Client: A tryptophan in a loop stands out at this site on the heme-binding protein from Microscilla. What makes a minibinder suit the surface around it?

Target sequence: MDKKPTNQIVEQILTNIAQLLPQYLQNEANNAVAEGNVGICLISEEGQTYGKMYGSDQVKQRFFYQLAWQKASQVWITKENTGVFEQKVFNGEINERKFGIKRHDFVGWEGGQTIWVNNQALAVGFSGLRAQDDLDIVRKAVKILKD

Starting binder: SEEEERRAAIVQAAYKILEDRTRKFKAAGPGKKEALEFHQYTKSAYLNAETYETTGDQEALAELLRLLQ

The two are predicted to dock like this:
């Protein structure tokens, strides 16, 4: 049994996120709007979707999960980090309509990325922290898993 | 058609304005609250632009132009 099922990998990532969140929330910039309410969406290569919302305000959780899902699903289709995809669209390198992505559904903020665990790609979106921290918390959660 | 081409040209001009504003906004290093507000602004502008392009809805055009002022 050399490979863990994807759902077990995801559950470990979600647990690691919960453990890391207090460190990120000590930074007041991460609390000013979201107040600890964050969302993560993960999508496997096959399209199986996983997600979790954290915090105590269901309205904010729903809002940030919607953004997390948009980031993850855009990464799943485009194979591009969300910030990089926007740059390429604006520079004329990519036509977003060929991916079925309309401008009003388009997410250009950082927080959408691909992670690799056990030779499996997961398209991940995280929202509710500063843009760099939305990326960093996921990367650290995966690093803990690999340790 | 000529009407469809005219609407597409208007929408492309609006897209270029919005792209430029997005570049300037991000370069200014905005806080999280301002970034969320800007996101809602651009989403509304793009939605009105697409509505106008596909249907010719004059209220969508008027709202797009108001948002671009």
């Amino acid at each position: 049994m050399d490979k863990k099922p994807t759902n077990q990998i995801v559950e470990q990532i979600l647990t690691n996120i919960a453990q890391l969140l207090p460190q990120y929330l000590q930074n007041e910039a991460n609390n000013a709007v979201a107040e600890g309410n964050v969302g993560i969406c993960l999508i496997s290569e096959e399209g199986q979707t996983y997600g979790k919302m954290y915090g105590s305000d269901q309205v904010k959780q729903r809002f940030f999960y919607q953004l997390a899902w948009q980031k993850a699903s855009q990464v799943w289709i485009t194979k591009e980090n969300t910030g990089v995809f926007e740059q390429k669209v604006f520079n004329g390198e990519i036509n977003e309509r060929k991916f079925g992505i309309k401008r009003h559904d388009f997410v250009g903020w950082e927080g959408g990325q691909t992670i690799w665990v056990n030779n499996q790609a997961l398209a991940v979106g995280f929202s509710g922290l500063r843009a760099q921290d939305d990326l960093d918390i996921v990367r650290k959660a995966v690093k803990i898993l690999k340790d | 058609s000529e009407e469809e081409e005219r609407r597409a040209a208007i929408v492309q001009a609006a897209y270029k304005i919005l792209e430029d504003r997005t570049r300037k906004f991000k370069a200014a290093g905005p806080g999280k609250k301002e970034a969320l507000e800007f996101h809602q602004y651009t989403k509304s502008a793009y939605l009105n632009a697409e509505t106008y392009e596909t249907t010719g809805d004059q209220e969508a055009l008027a709202e797009l132009l108001r948002l671009l002022q």

Consultant: The structures and binding effects are plausible, but all are computed rather than measured. That tryptophan is the target's Trp109. The binder's first helix lies against target Phe90, while its second runs from target Phe63 and Phe64 past Trp109 to a polar patch formed by target Arg97, Arg103 and His104.

Client: In the first round, is the binder with Glu19→Leu and Leu36→Lys worse at binding than the start?

Consultant: Yes, it is predicted to be far worse, with no reliable bound arrangement. Binder Glu19 originally forms a salt bridge with target Arg103, and binder Leu36 rests against target Phe63 and Phe64. Removing a charge pair or putting a charge beside aromatic rings could each be costly.

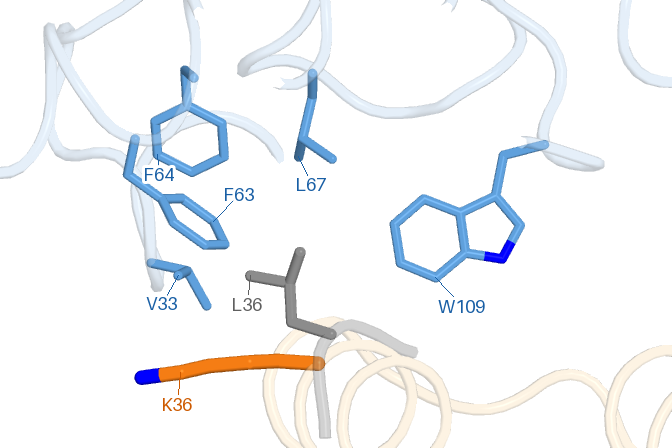
Leu36→Lys, overlaid on the earlier pose near target Phe63 and Phe64, with the old side chain gray, the new one orange and target residues blue. These views use one predicted model apiece and draw its polar contacts as dashes; the description keeps to bonds found in a majority of the models.

Client: Tighter or looser binding after Lys43→Arg and Glu53→Asp?

Consultant: Neither, really, in the prediction. Binder Arg43 hydrogen-bonds to the backbone of target His104. The shorter Asp53 loses the salt bridge to target Arg97, but binder Glu50 takes it up, perhaps compensating. The starting design stays.

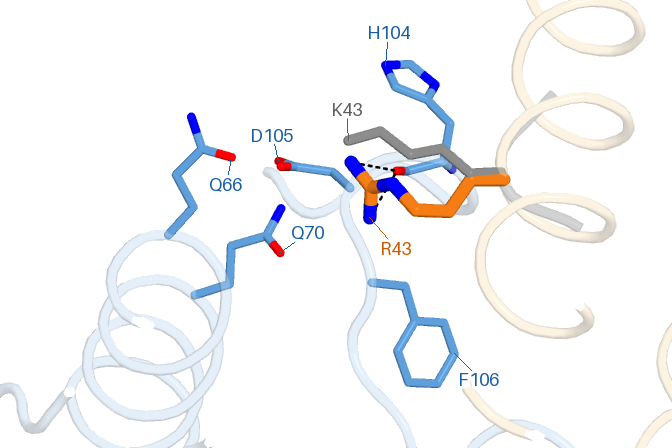
Lys43→Arg near target His104, Asp105 and Phe106.

Client: What happens to affinity with Thr22→Phe, Leu36→Asn, Gln40→Thr and Lys43→His?

Consultant: Predicted affinity falls sharply, and no dependable complex emerges. A bulky ring may crowd target Phe90 where threonine fits, and polar asparagine may be a poor partner for target Phe63 and Phe64. The four edits cannot be judged separately.

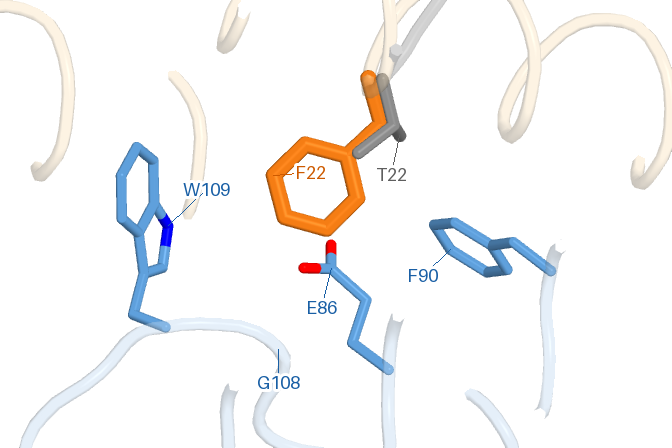
Thr22→Phe near target Glu86, Phe90 and Trp109.

Client: Are Lys32→Pro and Gln40→Leu favourable for binding?

Consultant: Yes, favourable as modelled, and both carry forward. At the start of the second helix, Pro32 trades lysine's contacts with target Val33 and Leu129 for packing against target Arg130. Binder Lys33 now meets Val33, and binder Lys43 bonds to the backbone of target His104. Proline often suits a helix's first turn, but Leu40 may contribute too, despite making no lasting target contact.

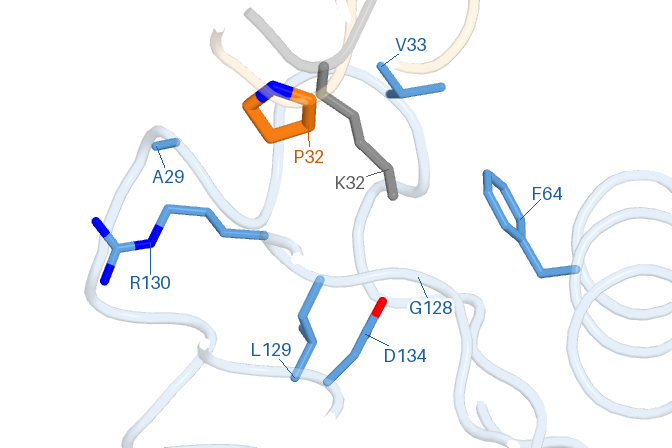
Lys32→Pro near target Ala29, Val33, Leu129 and Arg130.

Client: Does Ala13→Glu improve binding, or is it a liability?

Consultant: Neither; it is predicted to be neutral and is not kept. This first-helix position makes no sustained contact with the target in either form.

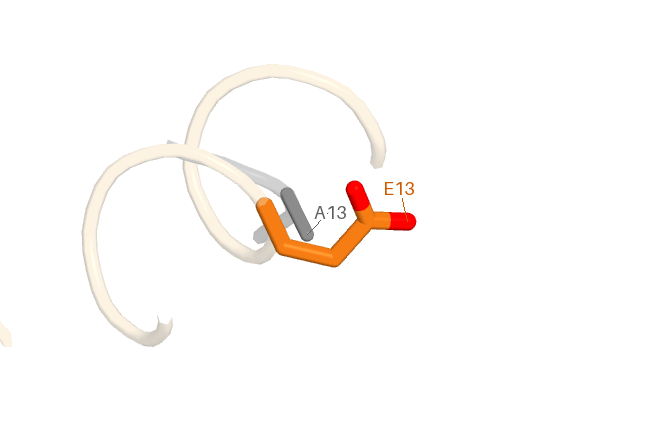
Ala13→Glu, with no target residue close enough to draw.

Client: Is a variant with Glu2→Arg, Phe38→His, Lys43→Gln and Glu50→Asp worse than the best design so far?

Consultant: No, it is predicted to bind better, and all four carry forward. Asp50 keeps glutamate's hydrogen bonds to target His104 and the neighbouring backbone, while binder Tyr15 regains its starting bond to target Arg97. Gln43 only grazes the target, and Arg2 and His38 make no lasting contact. A shorter acid may hold the same bonds with less flexibility, though this round does not isolate it.

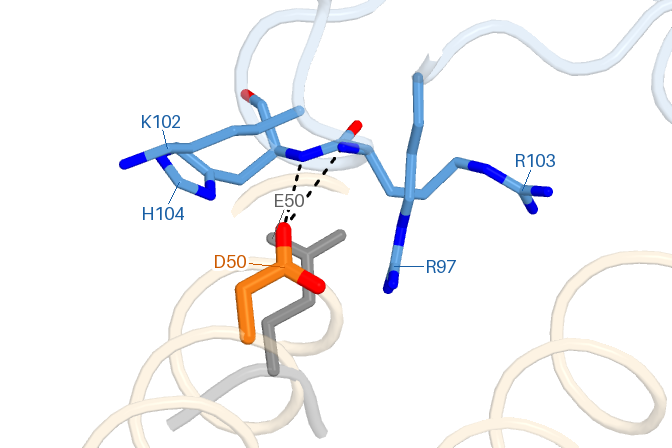
Glu50→Asp near target Arg97, Arg103 and His104.

Client: Tighter or looser after Glu19→Lys, Pro32→Ala, Leu47→Phe and Glu53→Gln?

Consultant: Much looser, by prediction, with no convincing placement of the binder. Lys19 puts a positive charge where an acid pairs with target Arg103, and Gln53 removes the charge facing target Arg97. Those are plausible causes, although packing against target Arg130 and His104 may also suffer from the other two edits.

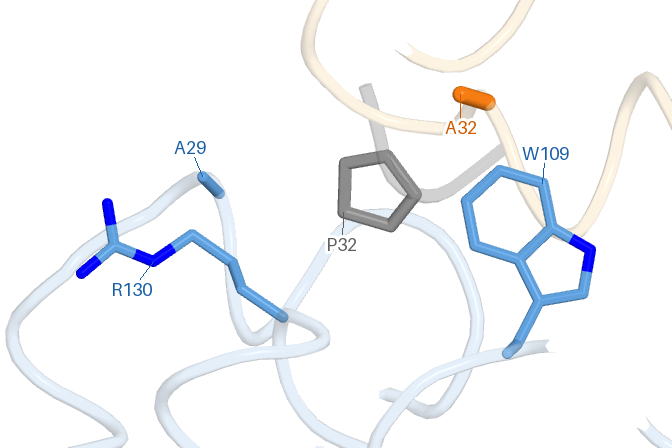
Pro32→Ala, overlaid on the earlier pose near target Ala29, Trp109 and Arg130.

Client: What happens to affinity with Arg23→Lys, Phe25→Tyr, His39→Trp and Asp50→Glu?

Consultant: Computed affinity falls. Lys23 loses arginine's hydrogen bond to the backbone of target Phe90, Tyr25 only brushes target Trp109, and Trp39 exchanges target Val107 for Leu67. Glu50 gains a salt bridge to target Arg97 but lets go of His104. The new contacts apparently fail to repay the losses.

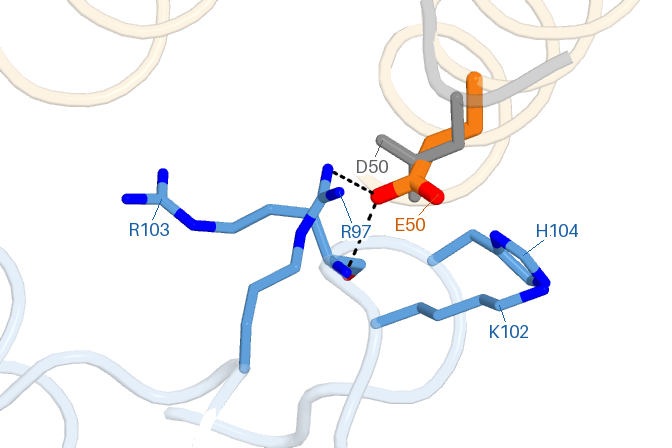
Asp50→Glu near target Arg97, Arg103 and His104.

Client: Is Tyr46→Phe a favourable change?

Consultant: No, it is predicted to be unfavourable. The ring on the second helix still lies against target Arg103 and His104, but without the hydroxyl its hydrogen bond to Arg103 disappears. As this is a lone edit, it is good evidence that the hydroxyl matters.

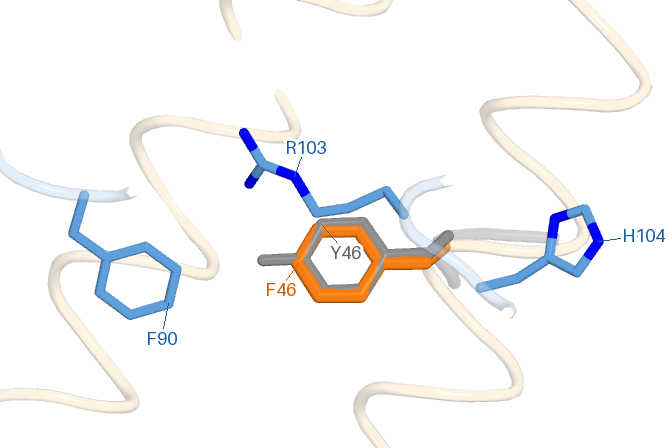
Tyr46→Phe near target Phe90, Arg103 and His104.

Client: Does Phe25→Val improve binding, or is it a liability?

Consultant: It improves predicted binding and joins the best design so far. Valine, late in the first helix, makes less contact with target Trp109 than phenylalanine does, yet binder Pro30 and His38 now settle against that tryptophan. The smaller side chain may leave room for its neighbours to close around the ring.

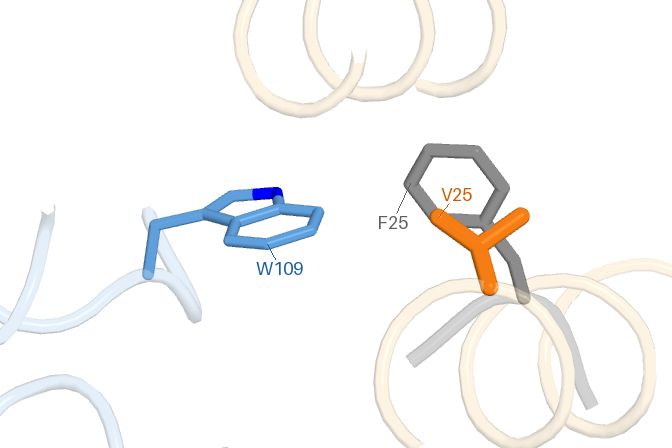
Phe25→Val beside target Trp109.

Client: Is binding worse with Tyr15→Phe, Pro30→Thr, Pro32→Leu and Leu36→Met?

Consultant: Yes, far worse in the prediction. Phe15 cannot hydrogen-bond to target Arg97, Thr30 leaves target Trp109, and binder Asp50 loses its bonds to target His104. Leu32 shifts to target Val33 and Leu129, and Met36 reaches more of the hydrophobic patch, but that packing appears insufficient to compensate.

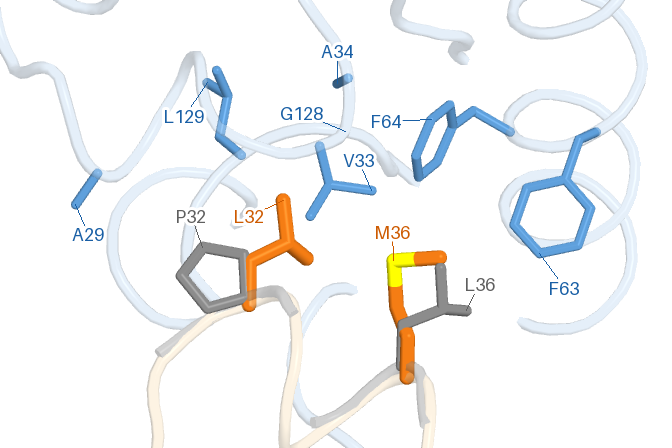
Pro32→Leu and Leu36→Met near target Val33, Phe63, Phe64 and Leu129.

Client: Tighter or looser after His39→Asn?

Consultant: Looser, as modelled. Histidine on the second helix touches both target Val107 and Trp109, whereas asparagine keeps only Trp109. Tryptophan here also loses Val107, so histidine's size and shape may fit this spot particularly well.

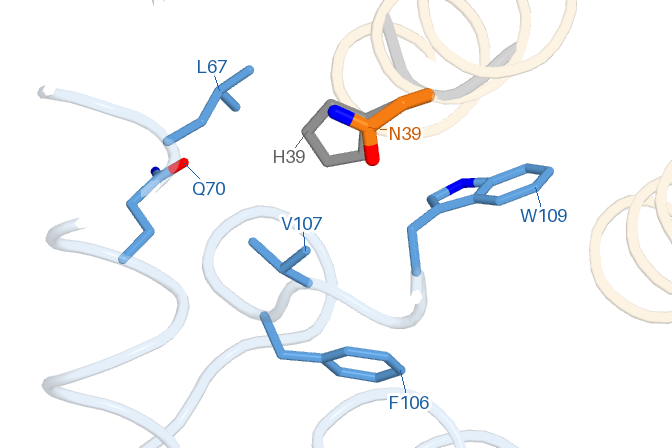
His39→Asn near target Leu67, Val107 and Trp109.

Client: What happens to affinity with Tyr15→Ile, Glu19→Ala, Val25→Ala and Lys26→Arg?

Consultant: Expected affinity drops steeply, and the binder's position becomes uncertain. The first two edits remove the groups that bond to target Arg97 and Arg103. Binder Lys26 normally pairs with target Glu86, bonds to the backbone of Gly108 and lies along Trp109. Arginine keeps the charge but might not match that geometry; its own effect is unknown.

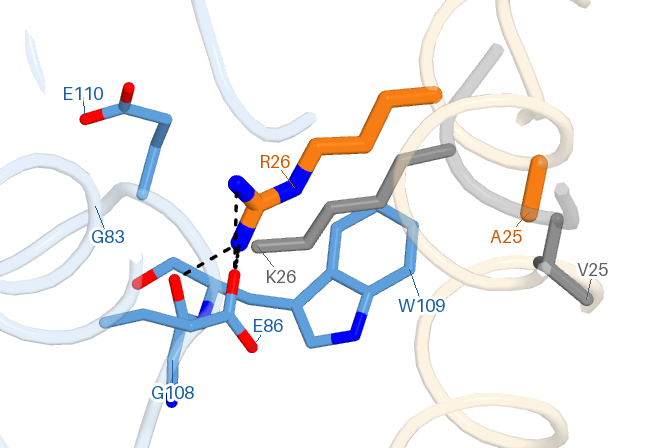
Lys26→Arg and Val25→Ala near target Glu86, Gly108 and Trp109.

Client: Could you say whether Thr22→Ile with Asp50→Glu is favourable?

Consultant: It is unfavourable for predicted binding. Ile22 still meets target Phe90, but Glu50 touches target His104 without aspartate's hydrogen bonds. Binder Tyr15 also loses its bond to target Arg97, and binder His38 leaves target Trp109. Glutamate does make those His104 bonds in an earlier design, so its length alone may not explain this.

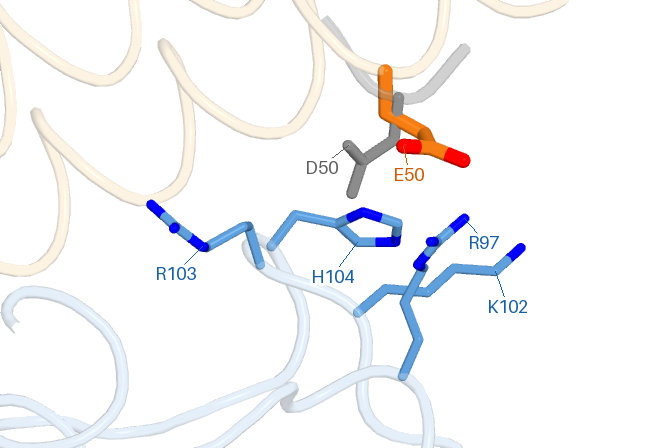
Asp50→Glu beside target Lys102, Arg103 and His104.

Client: Do Gln43→Met and Tyr46→Glu improve binding, or are they a liability?

Consultant: They are a large predicted liability. Glu46 stays against target Arg103 and His104 but lacks tyrosine's hydrogen bond. Binder Tyr15 and Glu53 both lose their bonds to target Arg97, while binder Asp50 trades its bond to the backbone of target His104 for a salt bridge with Lys102. The tyrosine may help organise this whole polar patch.

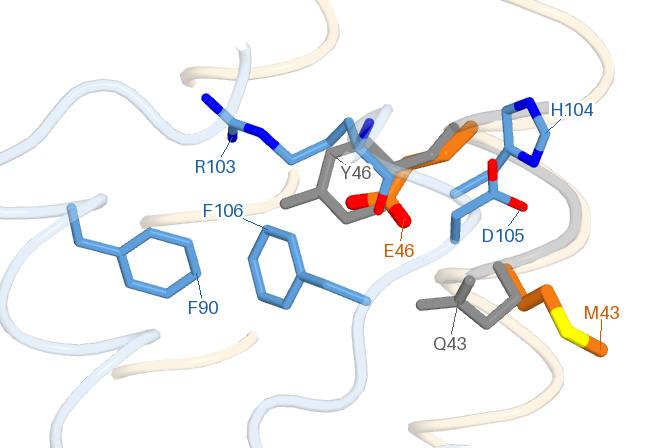
Tyr46→Glu and Gln43→Met near target Arg103, His104 and Phe106.

Client: Is Gln43→Met alone worse than the best design so far?

Consultant: No, predicted binding is about equivalent, and glutamine stays. Methionine rests more fully against target His104 without evident benefit. That points to Tyr46→Glu as the main cause of the previous round's loss.

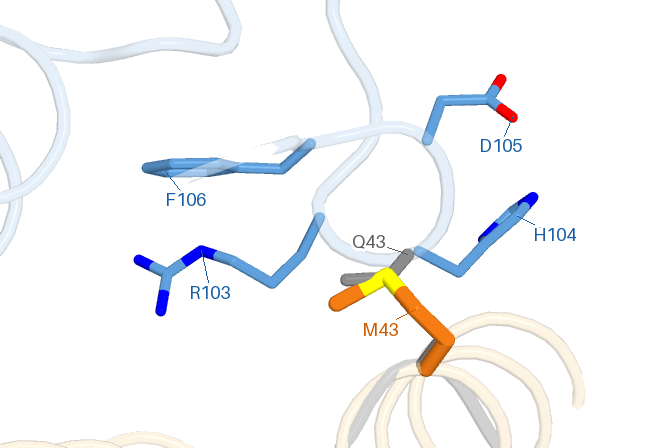
Gln43→Met near target His104 and Phe106.

Client: Tighter or looser after Lys16→His, Arg23→Trp, Ala35→Phe and Tyr46→Trp?

Consultant: Far looser, the prediction says. The larger rings find new contacts with target Gln87, Ala131 and Phe90, but Trp23 loses the hydrogen bond to Phe90's backbone and Trp46 loses the one to target Arg103. Binder Pro30 also leaves target Trp109, and binder His39 leaves target Val107. The added bulk may disrupt an already close fit.

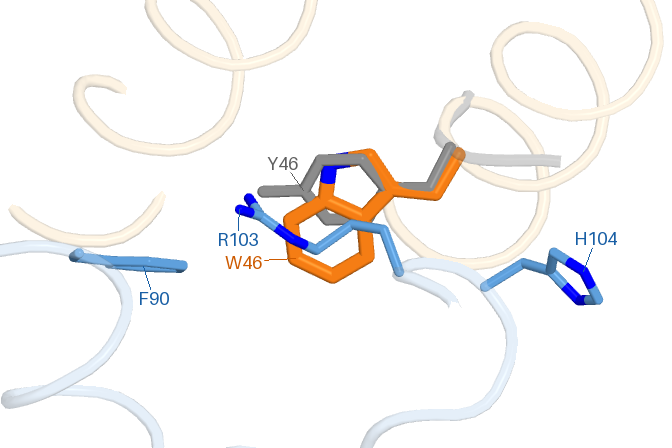
Tyr46→Trp near target Phe90, Arg103 and His104.

Client: What happens to affinity with Tyr15→Glu, Lys16→Ile, Glu19→Asp and Leu36→Lys?

Consultant: Modelled affinity falls a long way. Asp19 preserves the salt bridge to target Arg103, but Glu15 only skims target Arg97 and Arg103, and binder Asp50 loses its bonds to target His104. Lys36 still touches target Phe63, probably at a cost for placing a charge on a hydrophobic surface.

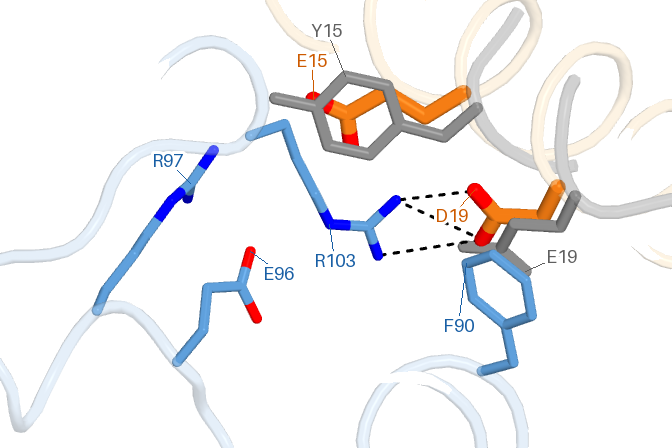
Glu19→Asp and Tyr15→Glu near target Phe90, Arg97 and Arg103.

Client: Is Gln43→Arg favourable for binding?

Consultant: It is predicted to be neutral and is not kept. Glutamine lightly touches target His104 and Phe106, and arginine just as lightly touches target Gln70 and His104. This position seems to tolerate several long side chains.

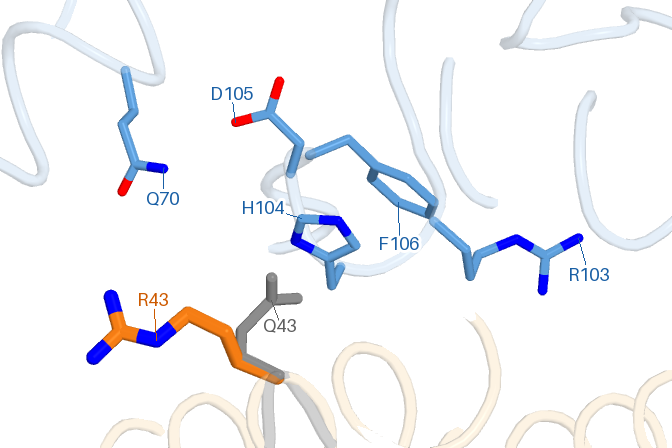
Gln43→Arg near target Gln70, His104 and Phe106.

Client: Which design is best overall?

Consultant: The one carrying Glu2→Arg, Phe25→Val, Lys32→Pro, Phe38→His, Gln40→Leu, Lys43→Gln and Glu50→Asp. It is predicted to bind far better than the start, with a confidently modelled interface.

Final binder: SREEERRAAIVQAAYKILEDRTRKVKAAGPGPKEALEHHLYTQSAYLNADTYETTGDQEALAELLRLLQ

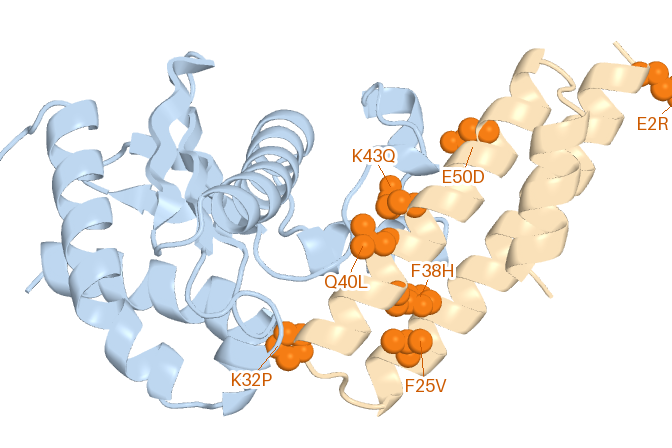
The final complex, with the target pale blue, the binder pale orange and side chains that differ from the start as orange spheres.

Client: What does this target want from a binder?

Consultant: At the target's polar patch, the predictions favour tyrosines and well-placed acids. Binder Tyr15 and Glu53 engage target Arg97, binder Glu19 and Tyr46 engage target Arg103, and binder Asp50 and Leu47 meet target His104.

Around target Trp109, they favour a close fit from binder Lys26, Pro30, Ala35, His38 and His39, with valine rather than phenylalanine at position 25. Binder Thr22 and Arg23 cover target Phe90, hydrophobic Leu36 covers target Phe63, and Pro32 sits against target Ala29 and Arg130. Single edits support Tyr46, His39 and Val25; the other preferences rest on contacts and grouped edits.

Binder positions 13 and 43 appear tolerant. Elsewhere, the predictions argue against removing the tyrosine hydroxyls, neutralising or reversing the acids, putting a polar side chain at position 36, or adding bulk at the expense of hydrogen bonds.